# A helical minibinder against a Hyphomicrobiales DUF6968 domain-containing protein

Target, the DUF6968 domain-containing protein: MIMLTHTLFLNRPEGEIRIEIRIHKPAPKDGCWACAFEIDWPEETKTMSGAGVDALQALVVSLQMIGVQIYTSSYHHDGALRAYEGQEGYGFPVSRNVRDMLIGVDKIYL

Starting binder, 85 residues: SNPILRLFFAQAEFVKLGAEGGPDSAFSESIKEYGKIVEPAVKDPDVSLEEVEEGIEELLEELEDVLSPKNRKALEELLEKVRKR

Backbone model:
């Protein structure tokens, strides 16, 4: 069950491509909680989930995993990716060992 | 440095979070997700396999007291896949 979506925009010579990020409602799984997500990259959809002791932890872990996926992607490194008009940053937190990569609003607020 | 290696170490942090006071199944799920990152890392010619191997060994050592036999075996199987590369 999709809980929310977020859109990134990838700048290509042919035009702008929309990258949908889908975050599912945290759900019980095998005695823990899992929060599934998809990132619709142009070449492949990345599907993973964050796990936690409760719904909140699973959600927070999944948000951080999404942030890490974005910042370690070639799309970010090529400088062609944005979430917001006229601003840098994507709106997702990252794990502590990736915080040095944060830019723009992510660096300021997350 | 190499973005795939940065991703690999970040996923290791998520495994450690799953180990802290959570049910063994949360730990198991975190190890499964870690495995999804290990596979592409060992296939990338620019990724030091030694660093991936050392990263998994450090994880096993850090979690020595909390790993169930099942979860220890899962991490050891990942380590063996890296060593066979």
């Amino acid at each position: 069950m999709i809980m929310l979506t977020h859109t990134l925009f990838l700048n290509r010579p042919e035009g702008e491509i929309r990258i949908e990020i889908r975050i599912h409602k945290p759900a019980p799984k095998d005695g823990c909680w899992a929060c599934a997500f998809e990132i619709d990259w142009p070449e492949e959809t990345k599907t993973m989930s964050g796990a936690g002791v409760d719904a909140l932890q699973a959600l927070v872990v999944s948000l951080q995993m999404i942030g890490v996926q974005i910042y370690t992607s070639s799309y970010h490194h090529d400088g062609a990716l944005r979430a917001y008009e006229g601003q840098e940053g994507y709106g997702f937190p990252v794990s502590r060992n990736v915080r040095d990569m944060l830019i723009g609003v992510d660096k300021i607020y997350l | 440095s190499n973005p795939i290696l940065r991703l690999f170490f970040a996923q290791a942090e998520f495994v450690k979070l799953g180990a802290e006071g959570g049910p063994d199944s949360a730990f198991s799920e975190s190890i499964k997700e870690y495995g999804k990152i290990v596979e592409p890392a060992v296939k990338d010619p620019d990724v030091s396999l030694e660093e991936v191997e050392e990263g998994i060994e450090e994880l096993l050592e850090e979690l020595e007291d909390v790993l169930s036999p099942k979860n220890r075996k899962a991490l050891e199987e990942l380590l063996e896949k890296v060593r066979k590369r």

The site spans helices, strands and loops of the target. Binder helix 1 lies against the target's helical residues Val61, Met65, Val68 and Thr72 and reaches Asn97 and Asp100. Binder helix 2 and the loop before it cover the strand side, around target Lys29, Cys32, Met48 and Ser49.

All structures and outcomes here are computed predictions about the interface, not measurements. Each round is compared with the parent, the best design up to that point.

## 1. E33I and K36E

Together, E33I and K36E in helix 2 are predicted to diminish binding. The parent's Glu33 rests on target Met48 and hydrogen-bonds to the Ser49 backbone, while its Lys36 only grazes the target. Isoleucine cannot make that bond, a possible cause, but the variant has no reliable placement and neither change is isolated.

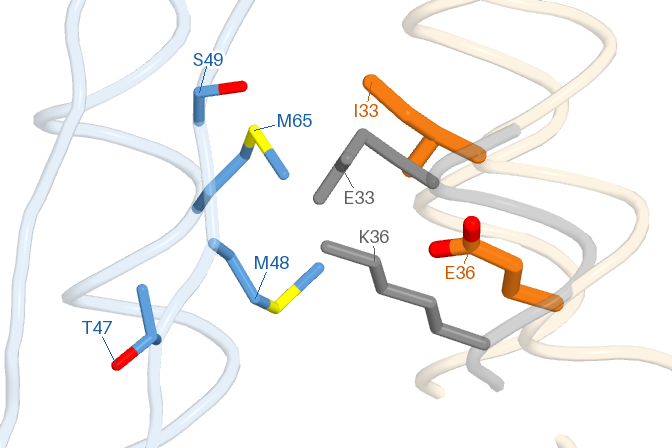
E33I and K36E near target Thr47, Met48 and Ser49, with old side chains gray, new ones orange and target residues blue. Here and below, any dashes link polar atoms that lie close in one sampled model; some don't hold up in repeat predictions, and the text doesn't count them.

## 2. Q11Y

With Q11Y in helix 1, predicted binding is essentially unchanged. Glutamine hardly reaches target Met48 and Met65, whereas tyrosine lies against both and hydrogen-bonds to Gln69. The added contacts bring no clear gain, and the parent stays.

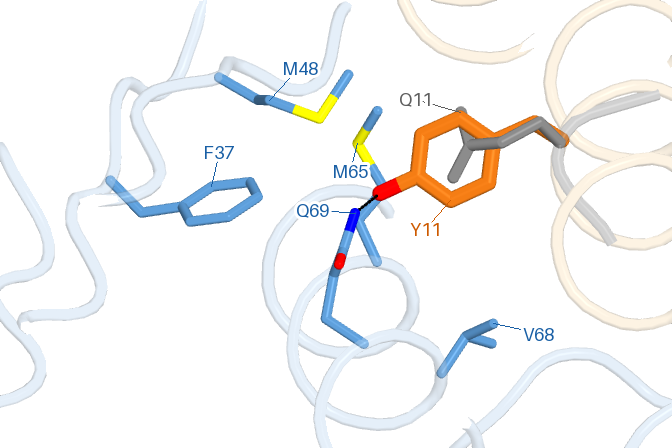
Q11Y beside target Met48, Met65 and Gln69.

## 3. S30V

S30V in helix 2 is predicted to be harmful. The parent's serine brushes target Ala51, and the variant cannot be placed with confidence. Branched valine may fit poorly here or strain the helix.

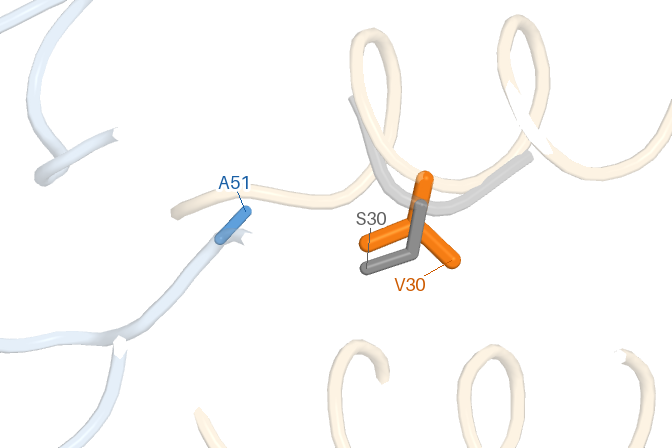
S30V next to target Ala51.

## 4. P23S

The P23S variant is expected to be a weaker binder. In the binder's loop, Pro23 sits against target Cys32 and Val53. Serine offers less nonpolar surface and a looser backbone; either could matter, though the variant's position on the target is uncertain.

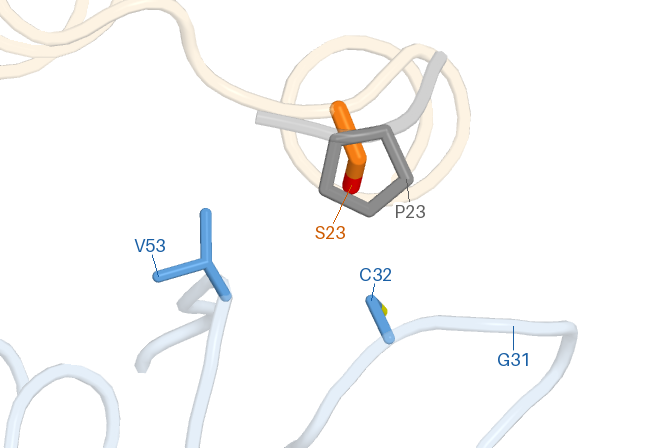
P23S, laid onto the parent's pose, near target Gly31, Cys32 and Val53.

## 5. Q11Y and A26F

Combining Q11Y with A26F is predicted to boost binding greatly. In binder helix 2, Ala26 touches target Cys32, whereas Phe26 covers target Ala51 and Gly52, small residues that leave the strand surface open to a large side chain. Binder Tyr11 replaces glutamine's glancing contact by packing against target Met48, Met65 and Val68, with hydrogen bonds to Gln69 and the Met65 backbone.

Since Q11Y alone is neutral, Phe26 probably drives the gain, though it may need the tyrosine alongside it. Both changes are carried forward.

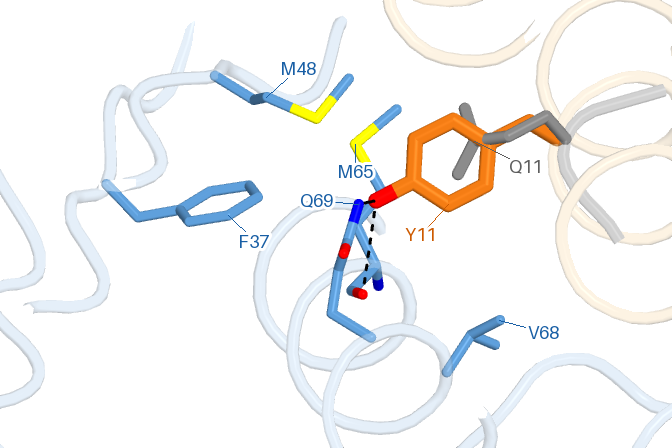
Q11Y among target Met48, Met65, Val68 and Gln69.

## 6. F26Y

F26Y is predicted to be harmless, without being helpful. Either ring lies over target Ala51 and Gly52, and the added hydroxyl finds no partner on the target. The parent keeps phenylalanine.

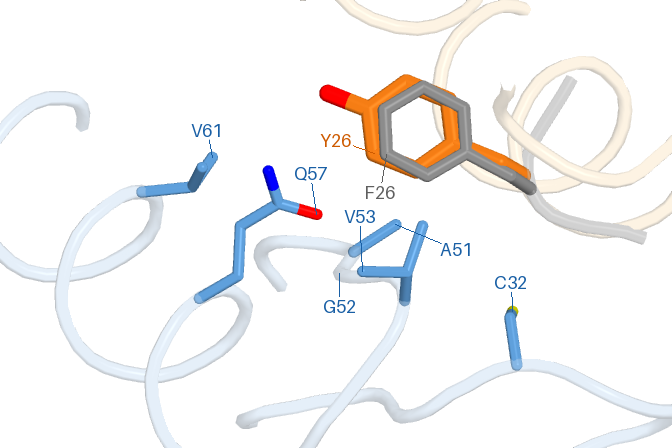
F26Y over target Ala51, Gly52 and Val53.

## 7. F26L

F26L leaves predicted binding about the same. Leucine still covers target Ala51 and Gly52, although binder Ser25 and Glu29 lose hydrogen bonds to target Cys32 and Ser49, respectively. This patch seems to need nonpolar bulk more than aromaticity. The change is not kept.

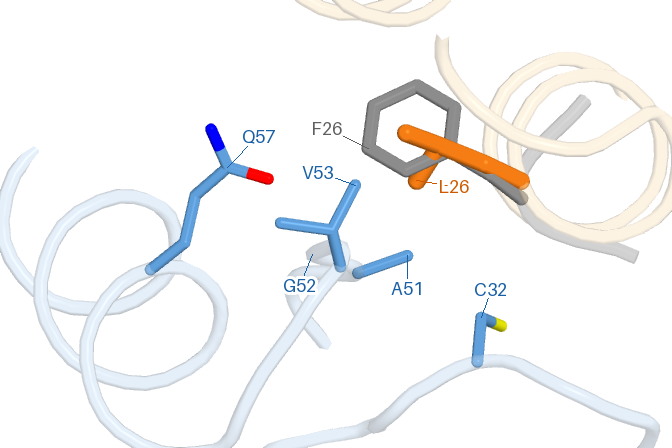
F26L near target Cys32, Ala51 and Gly52.

## 8. L7M

The L7M variant is expected to bind about as well as the parent. In helix 1, leucine contacts target Gln69 and Thr72, while methionine contacts Val68 and Thr72. These similarly sized nonpolar side chains appear interchangeable, and leucine remains.

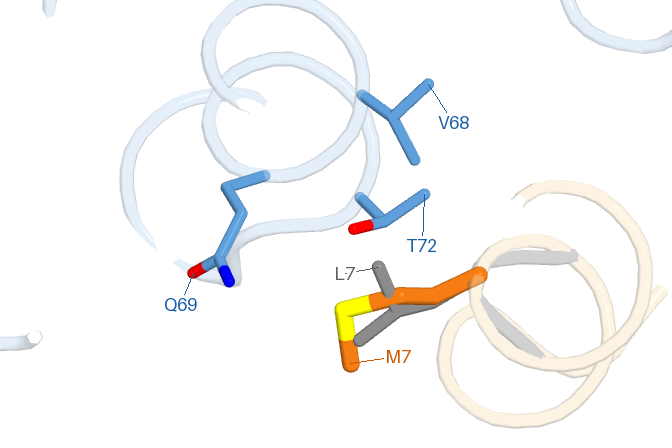
L7M against target Val68, Gln69 and Thr72.

## 9. F14Y and E29I

Predicted binding is reduced when F14Y and E29I are made together. In binder helix 1, Phe14 nestles among target Val61, Gln64, Met65 and Ser95; tyrosine hydrogen-bonds to Gln64 but loses Met65. Binder Glu29 has a salt bridge to target Lys29, a hydrogen bond to Ser49 and contact with Ala51, all of which isoleucine trades for Met65. This round alone cannot apportion the loss.

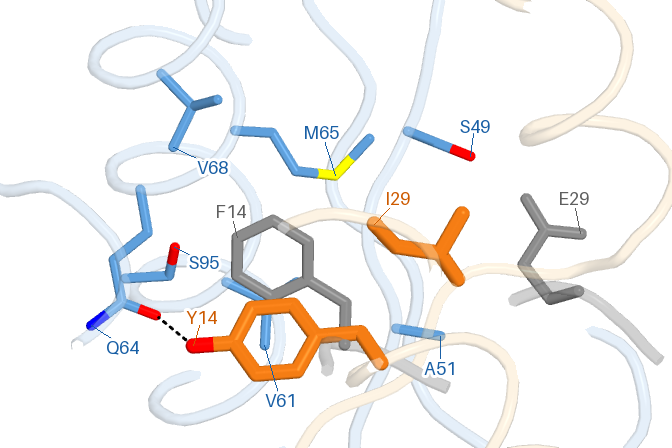
F14Y and E29I with target Ser49, Ala51, Val61, Gln64 and Met65.

## 10. A10L

A10L is predicted to diminish binding sharply. The parent's alanine meets target Val68 at the short range of a methyl group. Leucine probably crowds helix 1 off this surface, though no dependable pose is available to confirm it.

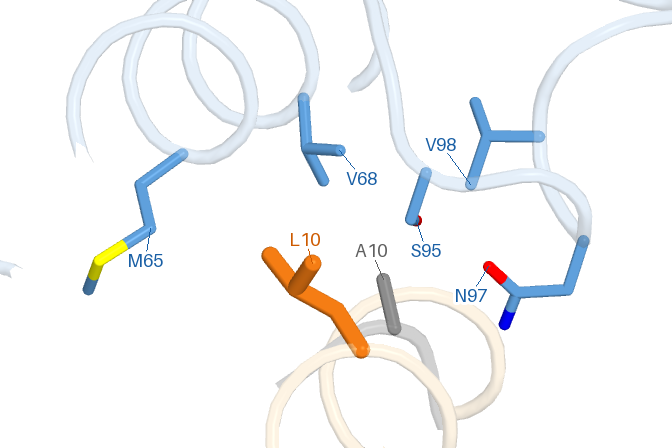
A10L amid target Met65, Val68, Asn97 and Val98.

## 11. E29S

E29S has little effect on predicted binding. Serine gives up the salt bridge to target Lys29 and the hydrogen bond to Ser49, and only skims Ala51. Those polar contacts apparently contribute little, perhaps because water competes for them. The parent is retained.

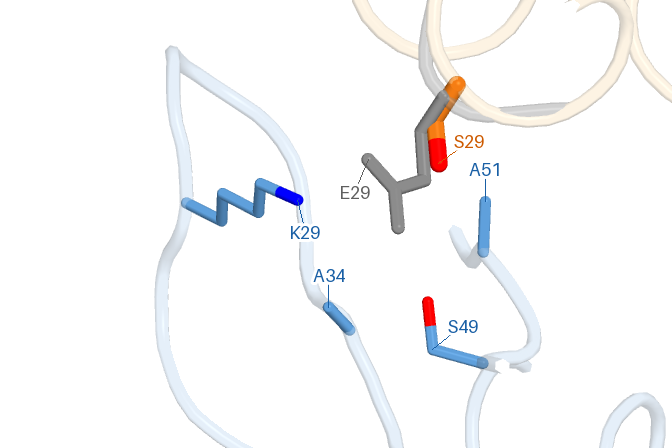
E29S near target Lys29, Ser49 and Ala51.

## 12. Y34L

Y34L in helix 2 is expected to give a weaker binder. Neither side chain touches the target consistently, so the contacts do not explain the result. Tyrosine may help support the binder's own fold.

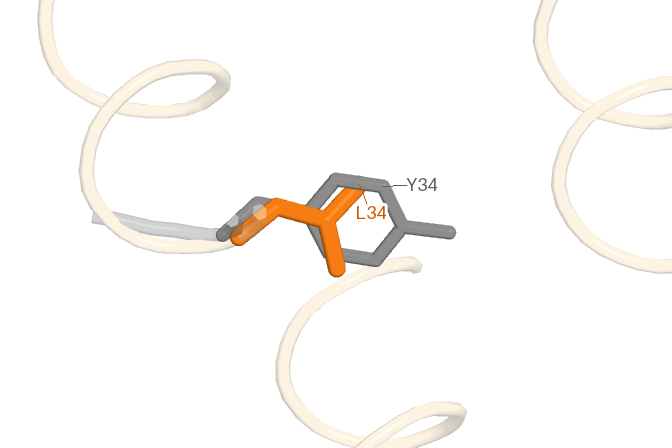
Y34L, with no target residue close enough to be drawn.

## 13. E29I

On its own, E29I is predicted to be helpful. Isoleucine drops glutamate's polar bonds and packs against target Lys29 and Ala51. As serine merely matches glutamate, the gain probably comes from nonpolar packing, to which lysine's hydrocarbon stem can contribute. The result also implicates F14Y in round 9, at least in that pairing. This variant becomes the parent.

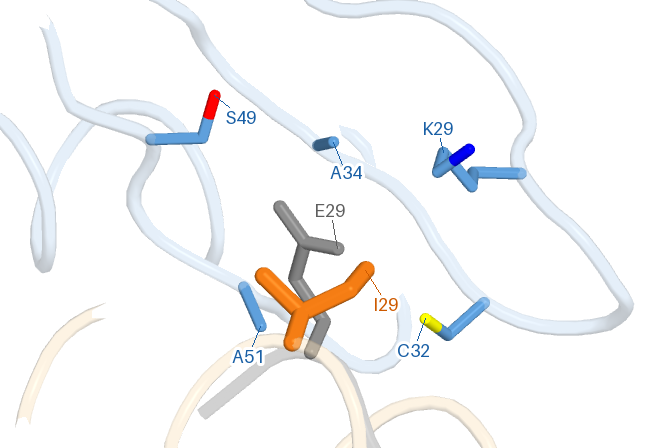
E29I beside target Lys29, Ser49 and Ala51.

## 14. G21Y

With G21Y in the binder's loop, predicted binding is greatly reduced. Glycine has only faint contact with target Val53, and tyrosine with Gln57. Meanwhile binder Pro23, Phe26 and Ile29 lose target Cys32, Gly52 and Ala51, respectively. Glycine may permit a turn that seats the loop and helix 2.

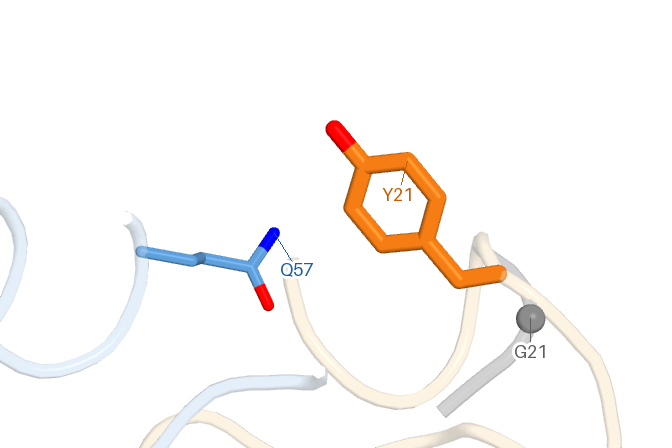
G21Y near target Gln57.

## 15. R6N and F26S

The pair R6N and F26S is predicted to be very harmful. In the parent's helix 1, Arg6 forms a salt bridge with target Asp100, hydrogen-bonds to the Asn97 backbone and leans on Met101. Binder Phe26 covers target Ala51, Gly52 and Val53. Asparagine lacks arginine's reach and charge, and serine lacks the ring's bulk. Either could be responsible, and the variant's binding mode is unresolved.

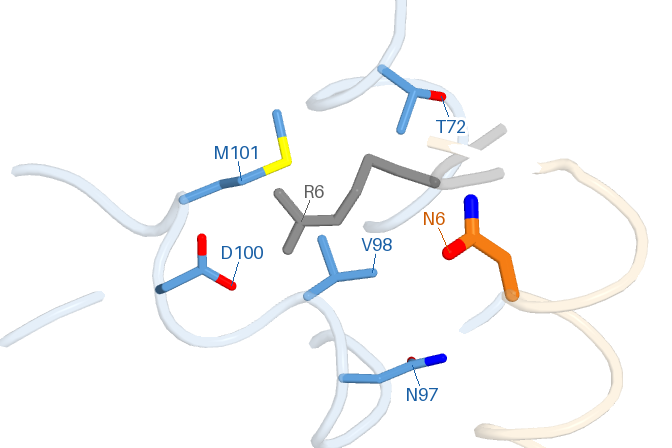
R6N, laid onto the parent's pose, near target Asn97, Asp100 and Met101.

## 16. E13H

E13H in helix 1 is predicted to diminish binding. Glutamate lies at the fringe of target Arg96 and Asn97, while histidine settles against Ser95. That new contact does not account for the decline; a lost long-range attraction to Arg96 might.

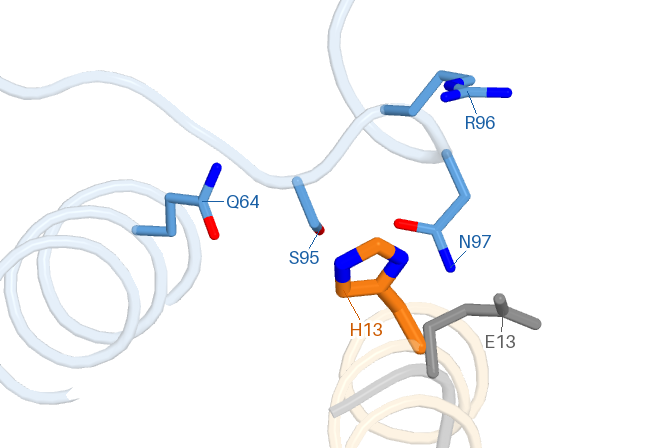
E13H alongside target Ser95, Arg96 and Asn97.

## 17. P40E

The P40E variant is expected to be a stronger binder. Proline makes no lasting contact with the target, whereas glutamate forms a salt bridge with its Lys46, extending the interface along helix 2. Removing a proline may also steady that helix. The change is carried forward.

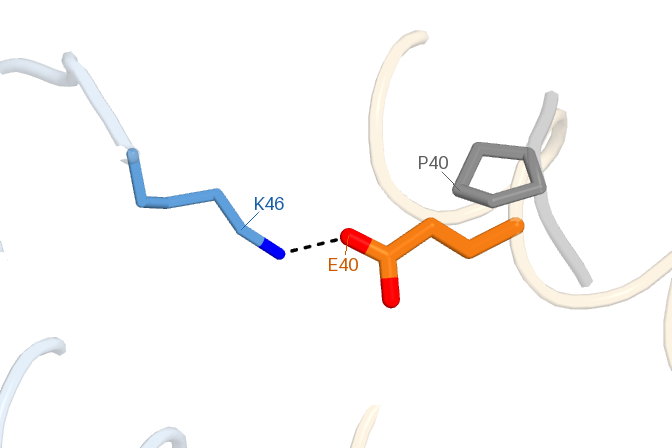
P40E and target Lys46.

## 18. S25D and E33D

S25D with E33D leaves predicted binding much reduced. The parent's Ser25, early in helix 2, hydrogen-bonds to the backbone of target Asp30 and Cys32. Aspartate loses these contacts, possibly repelled by Asp30. Binder Asp33 keeps glutamate's contacts with target Met48 and Ser49 but no longer reaches Met65, and binder Ile29 also loses its packing. Neither change is tested alone, and neither is kept.

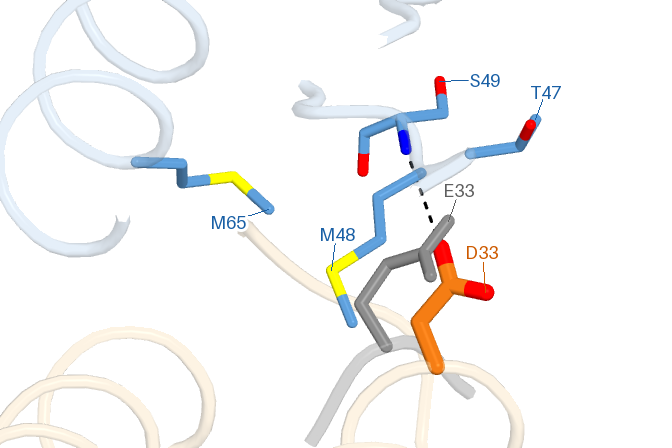
E33D near target Met48, Ser49 and Met65.

## What this target wants from a binder

The best design carries Q11Y, A26F, E29I and P40E, and is expected to be a far stronger binder than the starting one.

Its sequence: SNPILRLFFAYAEFVKLGAEGGPDSFFSISIKEYGKIVEEAVKDPDVSLEEVEEGIEELLEELEDVLSPKNRKALEELLEKVRKR

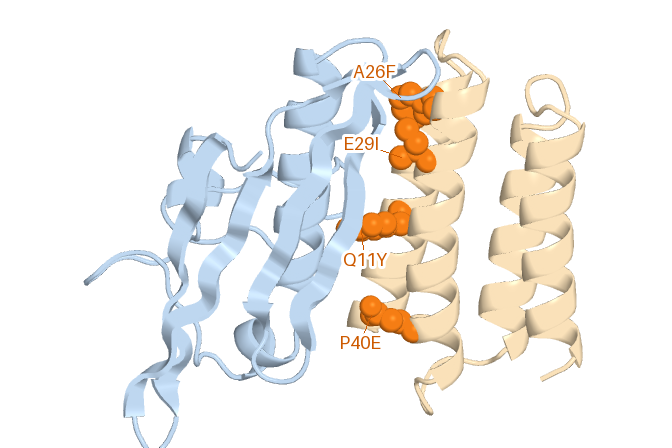
The final complex, with the target pale blue, the binder pale orange and side chains that differ from the start as orange spheres.

On binder helix 1, the predictions favor a small Ala10 against target Val68, and Phe14 in the largely nonpolar patch around target Val61 and Met65. Binder Arg6 pairs with target Asp100, and Tyr11 spans target Met48 and Gln69, though neither has a demonstrated benefit of its own. Position 7 accepts leucine or methionine, and position 13 prefers glutamate to histidine.

On helix 2, they favor a large hydrophobic residue at 26 over target Ala51 and Gly52, isoleucine at 29, and glutamate at 40 facing target Lys46. Binder Ser25 and Glu33, which hydrogen-bond to the target's backbone, seem worth keeping, on the evidence of paired changes only.

The predictions most clearly disfavor bulk at binder positions 10 and 21. They also argue for retaining binder Pro23, Ser30 and Tyr34, the last even though it makes no steady contact with the target.